# Review of minibinder mutations against a PadR transcription regulator

The target was the transcription regulator PadR N-terminal domain-containing protein.

Target sequence: MSGLTEKLRRVYVPMTETGFYILFCLQKERHGYSITQKVKDLTEGQLSISPGTMYGTLAKMEKDGLIAFVREEEKRKLYSITELGRQILELEIQRIERLYRNSKEEV

Starting binder sequence: SKKEELIRAIEEKAKETTDGKDLKINLEALNEIAAKHGFDSDAVLLKMMEMGKDDVYVDEKKPGVAAVRYEDLKEAIEAL

In silico complex, binder last:
Amino acid sequence: MSGLTEKLRRVYVPMTETGFYILFCLQKERHGYSITQKVKDLTEGQLSISPGTMYGTLAKMEKDGLIAFVREEEKRKLYSITELGRQILELEIQRIERLYRNSKEEV
Amino acid sequence: SKKEELIRAIEEKAKETTDGKDLKINLEALNEIAAKHGFDSDAVLLKMMEMGKDDVYVDEKKPGVAAVRYEDLKEAIEAL
Repeated sequence: MSGLTEKLRRVYVPMTETGFYILFCLQKERHGYSITQKVKDLTEGQLSISPGTMYGTLAKMEKDGLIAFVREEEKRKLYSITELGRQILELEIQRIERLYRNSKEEV
Repeated sequence: SKKEELIRAIEEKAKETTDGKDLKINLEALNEIAAKHGFDSDAVLLKMMEMGKDDVYVDEKKPGVAAVRYEDLKEAIEAL
């Protein structure tokens, strides 16, 4: 679709915690239900993504080029992160690392 | 029945907003219609996902808004 633009950077950095986990999980090919289960496992049940939020986020990220349809398997659409999505995820991870590092500083 | 009324309303909306025969409805319209008929759209969508019918589409008229197939919704509602 398009490459990394300042507009996309502002939209997705920072991203919501839900958006982060969806994009993070799609570093492997997954369908939406698999993402929901993985996030629940990763967060020990602390974050449960509603179906509406899952579908809405997938549609938006696909439209913006962060994820792409890969194939249909057992009547389910599989998605995976794109190179643009990886760039944005890395920027978000760097932001989170900076926040974590700074949380250790004296105020 | 309330299920039949919901299914009919979804079909009618999908026909209005789909240019072809593979009827789809976006989640904004689904949420509004489900609420009007006393249903929780997230419960319908969860049933769809549990049944392995979790195809998601981009709405043709509102890029970035999710759409789902009417036939998948119908099957999920009937199974509630």

All structures and outcomes below came from computational prediction rather than measurement, and real binding may differ.

Variant 1. The binder mutations p.Met48Ile + p.Val65Ile changed two residues at the edge of the interface. Met48, in the third helix, had grazed target Tyr55, and Val65, in a loop, had grazed target Ala59. The modelled interface deteriorated sharply, and no reliable binding arrangement was found. Isoleucine branches close to the backbone and may have fitted poorly at either site, but the two effects could not be separated. The starting sequence remained the working design.

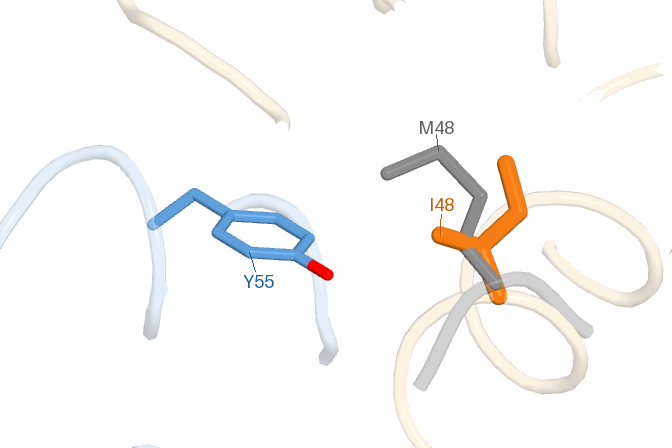
Close-up of p.Met48Ile beside target Tyr55, with the old side chain in gray, the new one in orange and the target in blue. These views use one predicted model apiece and draw its polar contacts as dashes; a bond that most other predictions lack is treated as absent in the text.

Variant 2. In p.Lys53Leu + p.Val65Ile, the same valine substitution was paired with a change to binder Lys53, a loop residue in marginal contact with target Tyr55. This variant came out far behind in the prediction, which could not place it on the target with confidence. The shared Ile65 was a suspect, although the leucine could also have contributed. Both mutations were dropped.

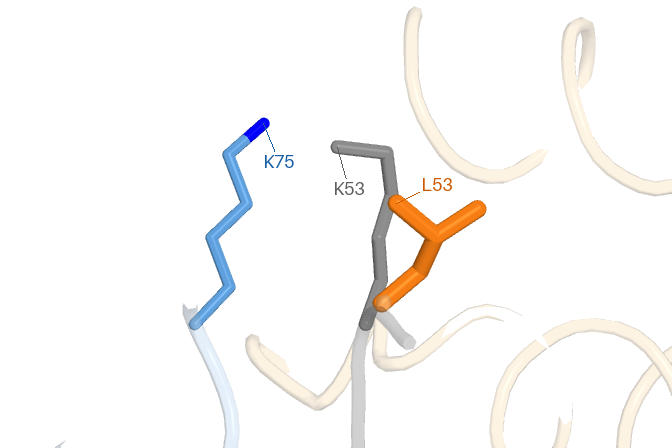
Close-up of p.Lys53Leu with target Lys75.

Variant 3. The mutation p.Val56Tyr enlarged a binder loop residue that had rested against target Tyr55, Leu58 and Tyr79, with its backbone hydrogen-bonded to target Lys77 and Tyr79. The variant was predicted to bind much more tightly and became the working design. Tyr56 kept the side-chain contacts and the backbone bond to Lys77, reached target Ala59, and formed a hydrogen bond to target Glu62. Nearby, binder Asp54 gained contacts with target Tyr33 and Tyr55, while binder Leu45 and Val58 lost contact with Tyr55 and Ala59, respectively. Tyrosine probably suited the site because its ring covered a largely nonpolar surface while its hydroxyl reached a carboxylate at the edge.

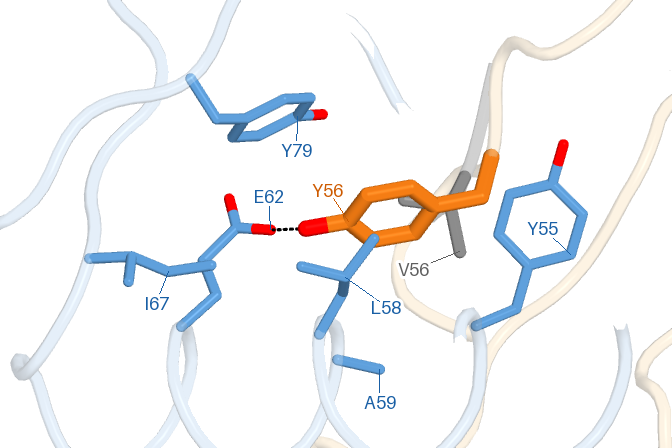
Close-up of p.Val56Tyr among target Tyr55, Leu58, Ala59, Glu62, Ile67 and Tyr79.

Variant 4. With p.Tyr56Phe, the binder kept the ring that lay against target Tyr55, Leu58, Ala59 and Tyr79 but gave up the hydroxyl directed at Glu62. Predicted binding was far weaker. Phe56 retained those nonpolar contacts and the backbone bond to target Lys77, losing only the hydrogen bond to Glu62. The comparison suggested that the hydroxyl supplied much of the value of tyrosine, which was retained.

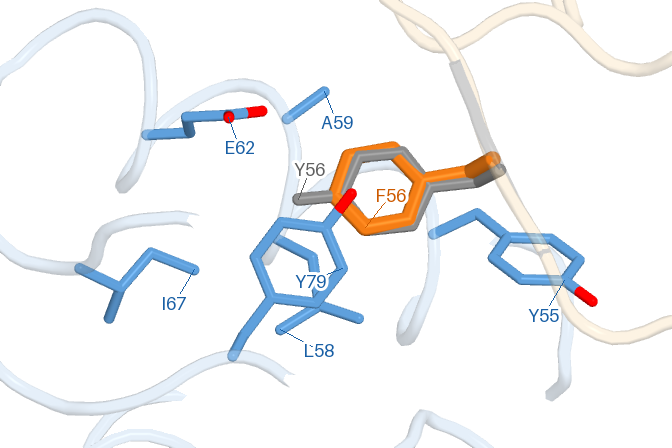
Close-up of p.Tyr56Phe among target Tyr55, Leu58, Ala59, Glu62, Ile67 and Tyr79.

Variant 5. The pair p.Asp54Glu + p.Val68Ile lengthened two binder side chains. Asp54, in the loop, had made hydrogen bonds to target His31, the backbone of Tyr33 and, through its own backbone, Tyr55, as well as a salt bridge to Arg76. Val68, in a strand, had only brushed target Tyr55. The pair was predicted to destabilize the complex severely, leaving no dependable model of it, and was discarded. Glutamate preserves the charge but may have pushed the carboxylate past its closely spaced partners. An effect of Ile68 could not be excluded.

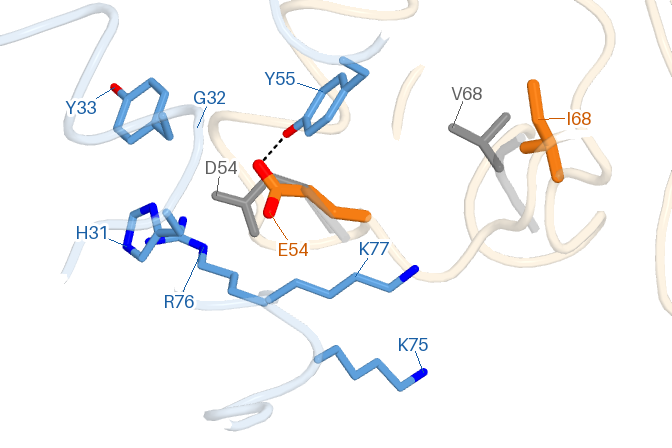
Close-up of p.Asp54Glu + p.Val68Ile with target His31, Gly32, Tyr33, Tyr55 and Arg76.

Variant 6. In p.Asp42Phe + p.Tyr56Asp, one binder site lost an acid and another gained one. Asp42, in the third helix, had touched target Pro51 and hydrogen-bonded to the backbone of Gly52, while Tyr56 had spanned the surface from target Tyr55 to Glu62. The variant was predicted to bind far worse, with no trustworthy orientation on the target, and was not kept. Either mutation could plausibly have been responsible. A phenylalanine side chain cannot accept the hydrogen bond from Gly52, and Asp56 would bring a negative charge to a nonpolar patch near Glu62.

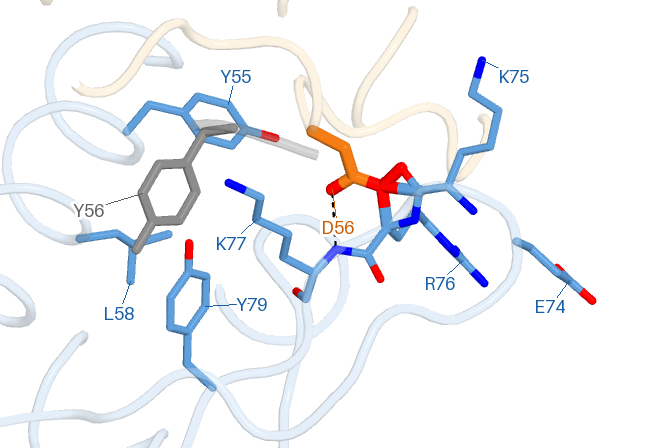
Close-up of p.Tyr56Asp with target Tyr55, Leu58, Lys75, Arg76, Lys77 and Tyr79.

Variant 7. The mutations p.Glu50Ile + p.Asp55Thr removed two acids from the binder. Helical Glu50 had lightly touched target Tyr33. Asp55, in the loop, had lain against target Arg76 and Lys77 and bonded to the Lys77 backbone, close to the like charge of target Glu72. The modelled interface deteriorated greatly, and the binder's position became uncertain. Any relief of charge repulsion was apparently outweighed, perhaps because one of the branched side chains disturbed the helix or loop. The working design was unchanged.

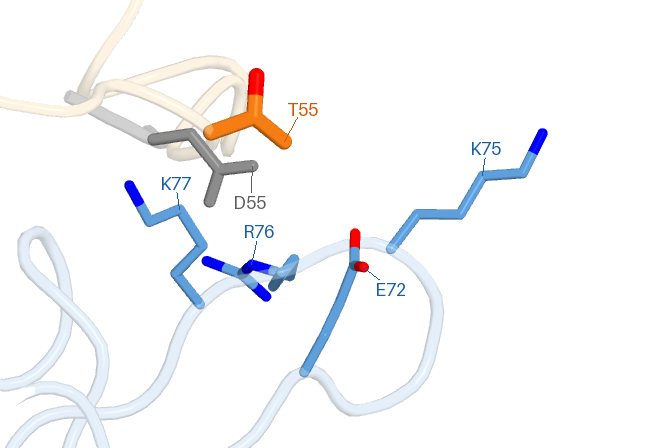
Close-up of p.Asp55Thr, laid onto the earlier design's pose, with target Glu72, Lys75, Arg76 and Lys77.

Variant 8. The mutation p.Val58Gln put a longer, polar side chain at a binder loop position that had scarcely reached target Glu62. This variant came out ahead in the prediction and was adopted as the working design. Gln58 lay against target Ala59 and hydrogen-bonded to both its backbone and Glu62. Binder Leu27 also regained contact with target Gly52. The amide likely helped by reaching polar groups that valine could not engage, joining Tyr56 at Glu62.

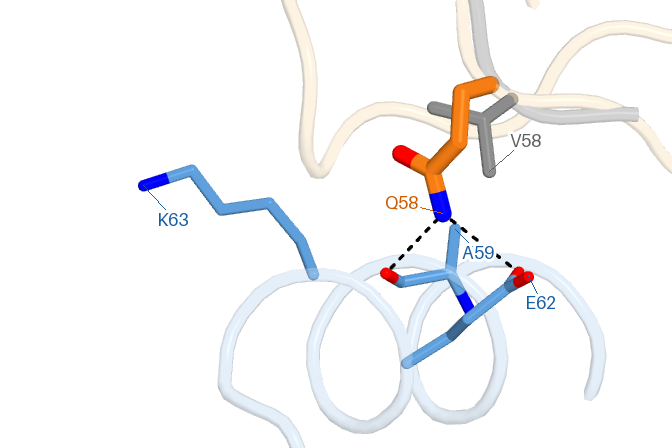
Close-up of p.Val58Gln with target Ala59, Glu62 and Lys63.

Variant 9. In the binder's second helix, p.Leu30Phe replaced a residue that had no consistent contact with the target. Predicted binding was essentially unchanged. Phe30 did not engage the target either, and binder Leu27 and Leu46 lost their contacts with target Gly52 and Pro51, respectively. The extra bulk seemed to offer nothing at this distance from the interface, so leucine stayed.

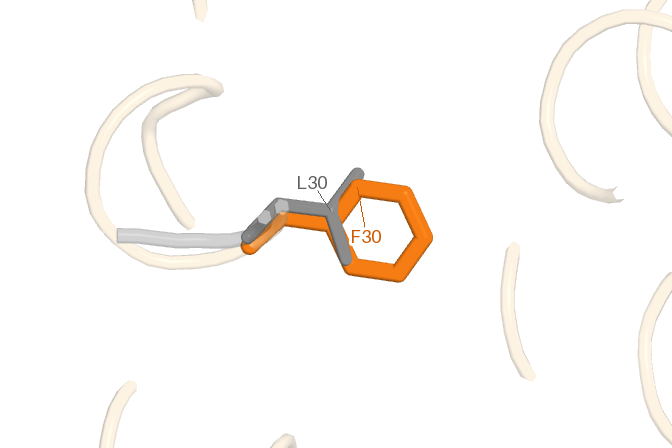
Close-up of p.Leu30Phe, with no target residue near enough to be drawn.

Variant 10. The mutation p.Tyr56Leu substituted an aliphatic side chain for the binder ring that had contacted target Tyr55, Leu58, Ala59 and Tyr79 and hydrogen-bonded to Glu62 and the Leu58 backbone. The variant was predicted to bind more weakly and was set aside. Leu56 still met Tyr55, Leu58 and Ala59, but lost Tyr79 and both of those hydrogen bonds. Binder Asp55 also lost its bond to the target Lys77 backbone. As with phenylalanine, nonpolar contact alone appeared insufficient to replace tyrosine.

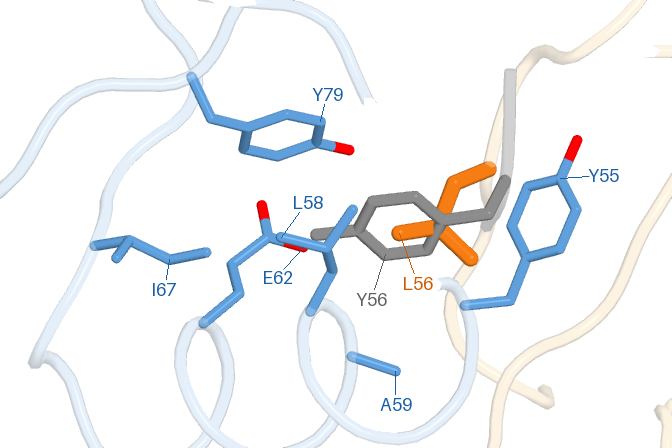
Close-up of p.Tyr56Leu among target Tyr55, Leu58, Ala59, Glu62, Ile67 and Tyr79.

Variant 11. With p.Asp55Tyr, a neutral ring replaced the binder acid that had sat near target Glu72 and bonded to the backbone of target Lys77. The prediction put this variant about level with the working design. The new tyrosine leaned against Glu72 and Lys77, and its backbone bonded to the target's Tyr55, but the bond to Lys77 disappeared and the contacts of binder Asp54 rearranged. Removing the repulsion may have roughly offset the losses. The mutation was not carried forward.

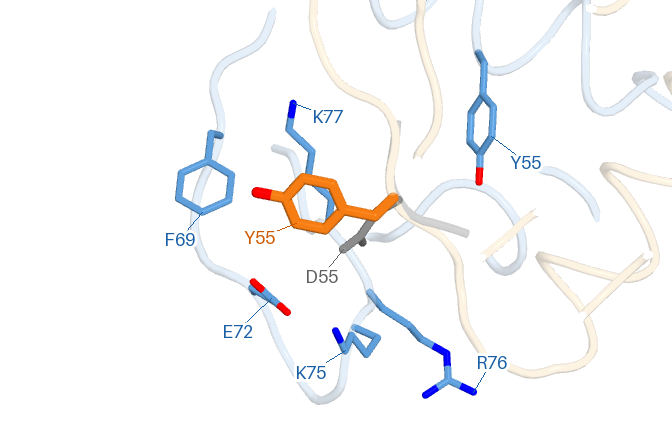
Close-up of p.Asp55Tyr with target Tyr55, Phe69, Glu72, Lys75, Arg76 and Lys77.

Variant 12. The mutation p.Tyr56Thr offered a hydroxyl on a short side chain in place of the binder tyrosine that had stretched across target Tyr55, Leu58, Ala59 and Tyr79 to Glu62. It was predicted to destabilize the complex. Thr56 kept only the contact with Tyr55 and the backbone bond to target Lys77, and new bonds from binder Asp54 to target Tyr55 and Lys75 did not make up the difference. A hydroxyl seemed useful here only when held far enough out to meet Glu62. Tyr56 remained in place.

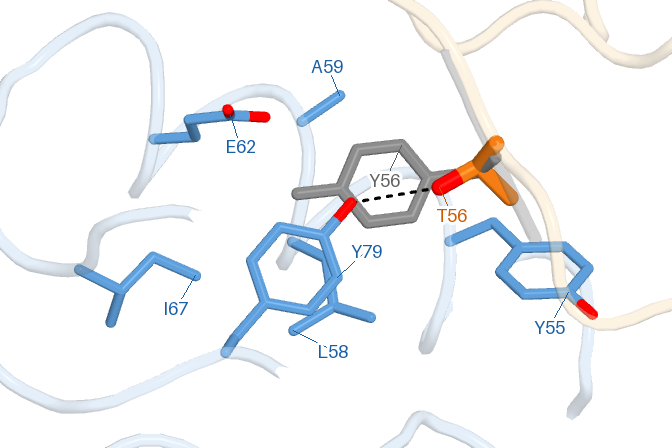
Close-up of p.Tyr56Thr among target Tyr55, Leu58, Ala59, Glu62, Ile67 and Tyr79.

Variant 13. In the binder's third helix, p.Glu50Gln neutralized a side chain that had skimmed target Tyr33. The modelled interface neither improved nor deteriorated appreciably. Gln50 settled more fully against Tyr33 but added no hydrogen bond, suggesting that charge mattered little at this peripheral site. Glu50 was kept.

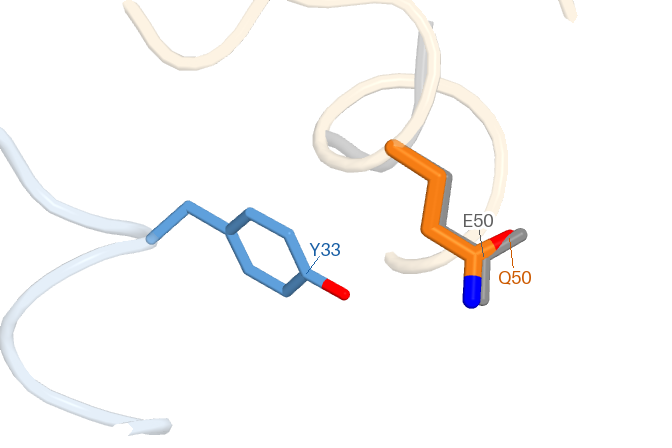
Close-up of p.Glu50Gln beside target Tyr33.

Variant 14. The mutation p.Leu27Met introduced a more flexible side chain in the binder's second helix, where leucine had rested against target Gly52 and Tyr55. The variant was predicted to bind about as well as the working design. Met27 made only a faint contact with Tyr55, so the leucine contacts probably contributed little. The substitution was not adopted.

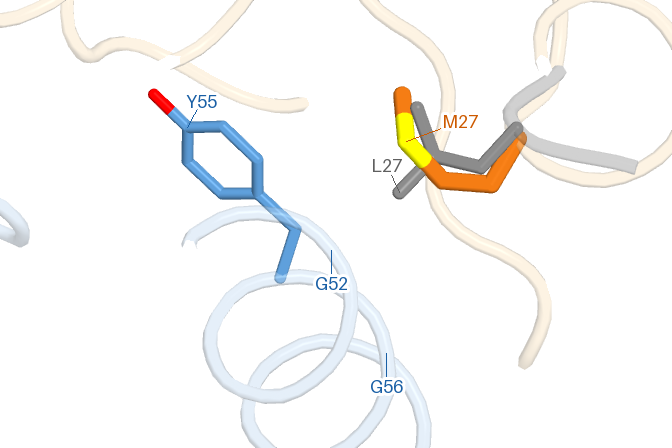
Close-up of p.Leu27Met with target Gly52, Tyr55 and Gly56.

Variant 15. The pair p.Lys53Met + p.Asp55Ser removed the charges on either side of binder Asp54. Lys53 had grazed target Tyr55, and Asp55 had bonded to the target Lys77 backbone while lying near Glu72. The modelled interface improved, and both mutations entered the working design. Met53 lay along target Lys75. Ser55 bonded to the Lys75 backbone, stayed against Lys77 and used its own backbone to bond to target Tyr55. Binder Asp54 also shifted, gaining a backbone-to-backbone bond with Lys75. Neutral side chains may have eased repulsion from Lys75 and Glu72 and let the loop fit more closely, but neither mutation could be credited alone.

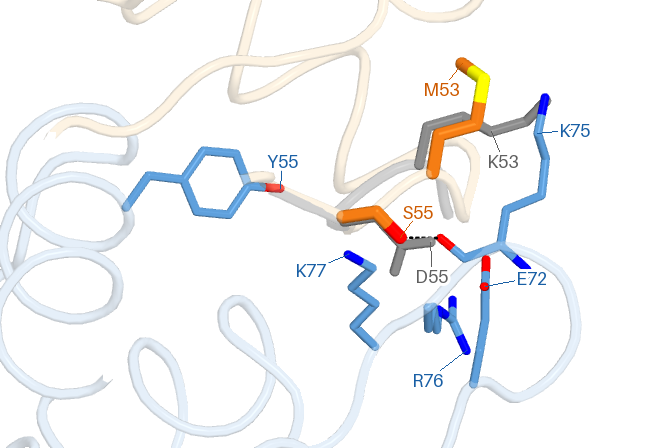
Close-up of p.Lys53Met + p.Asp55Ser with target Tyr55, Glu72, Lys75, Arg76 and Lys77.

Variant 16. Applied by itself, p.Val65Ile added a methylene group to the binder loop residue that had only just reached target Ala59. The variant came out far behind in the prediction, without a credible bound arrangement, and valine was retained. So slight a contact did not explain the result, and disturbance of the binder's own loop was one possibility. This mutation might therefore have been enough to account for variants 1 and 2, although those had a different background.

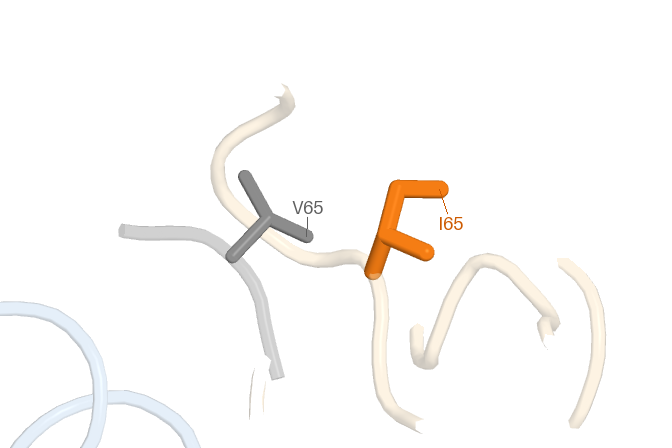
Close-up of p.Val65Ile laid onto the earlier design's pose, with no target residue near enough to be drawn.

Variant 17. The mutation p.Met53Leu exchanged one nonpolar side chain for another where the binder loop lay along target Lys75. The variant was predicted to bind much worse, could not be positioned reliably and was not kept. Lysine and methionine, both unbranched and flexible, had been accommodated here, whereas leucine gave poor predictions both here and in variant 2. Side-chain shape thus seemed to matter more than hydrophobicity.

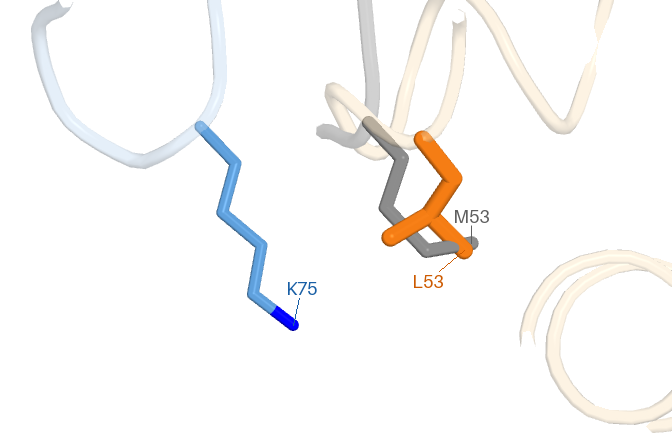
Close-up of p.Met53Leu beside target Lys75.

The best design overall was variant 15, carrying p.Lys53Met + p.Asp55Ser + p.Val56Tyr + p.Val58Gln. It was predicted to bind far better than the starting design, and its interface was modelled with confidence.

Final binder sequence: SKKEELIRAIEEKAKETTDGKDLKINLEALNEIAAKHGFDSDAVLLKMMEMGMDSYYQDEKKPGVAAVRYEDLKEAIEAL

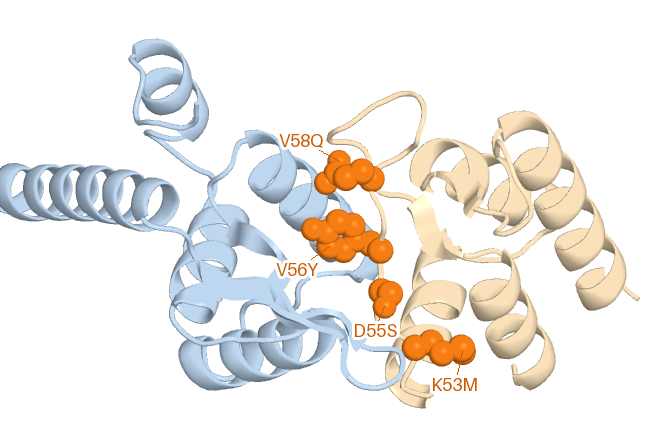
The whole final complex, with the target in pale blue, the binder in pale orange and the side chains that differ from the start as orange spheres.

For this target, the predictions favored an interface centered on binder loop positions 53 to 58. The clearest preference was for tyrosine at 56, with its ring against target Tyr55, Leu58, Ala59 and Tyr79 and its hydroxyl at Glu62. Glutamine at 58 added hydrogen bonds to the same helix. Aspartate at 54 engaged target His31, Tyr55 and the backbone of Gly32 and Tyr33, while the loop backbone bonded to target Lys75 and Lys77. Beside it, the favored combination was an unbranched methionine at 53 and a small, neutral serine at 55. The binder's third helix supplied the other main contact area, with Asp42 bonded to the backbone of target Gly52 and with Leu45, Leu46 and Met49 around Pro51.

The predictions disfavored replacing Tyr56 with residues lacking its hydroxyl or its reach, and also disfavored leucine at 53 and isoleucine at 65. Phe42, Ile48, Ile50, Glu54, Thr55 and Ile68 appeared in the binder only within poorly performing pairs, so they warranted caution without being individually implicated. Single changes at binder positions 27, 30 and 50 brought no predicted gain. The modelled improvements came where the loop met the target's polar groups while preserving its nonpolar contacts.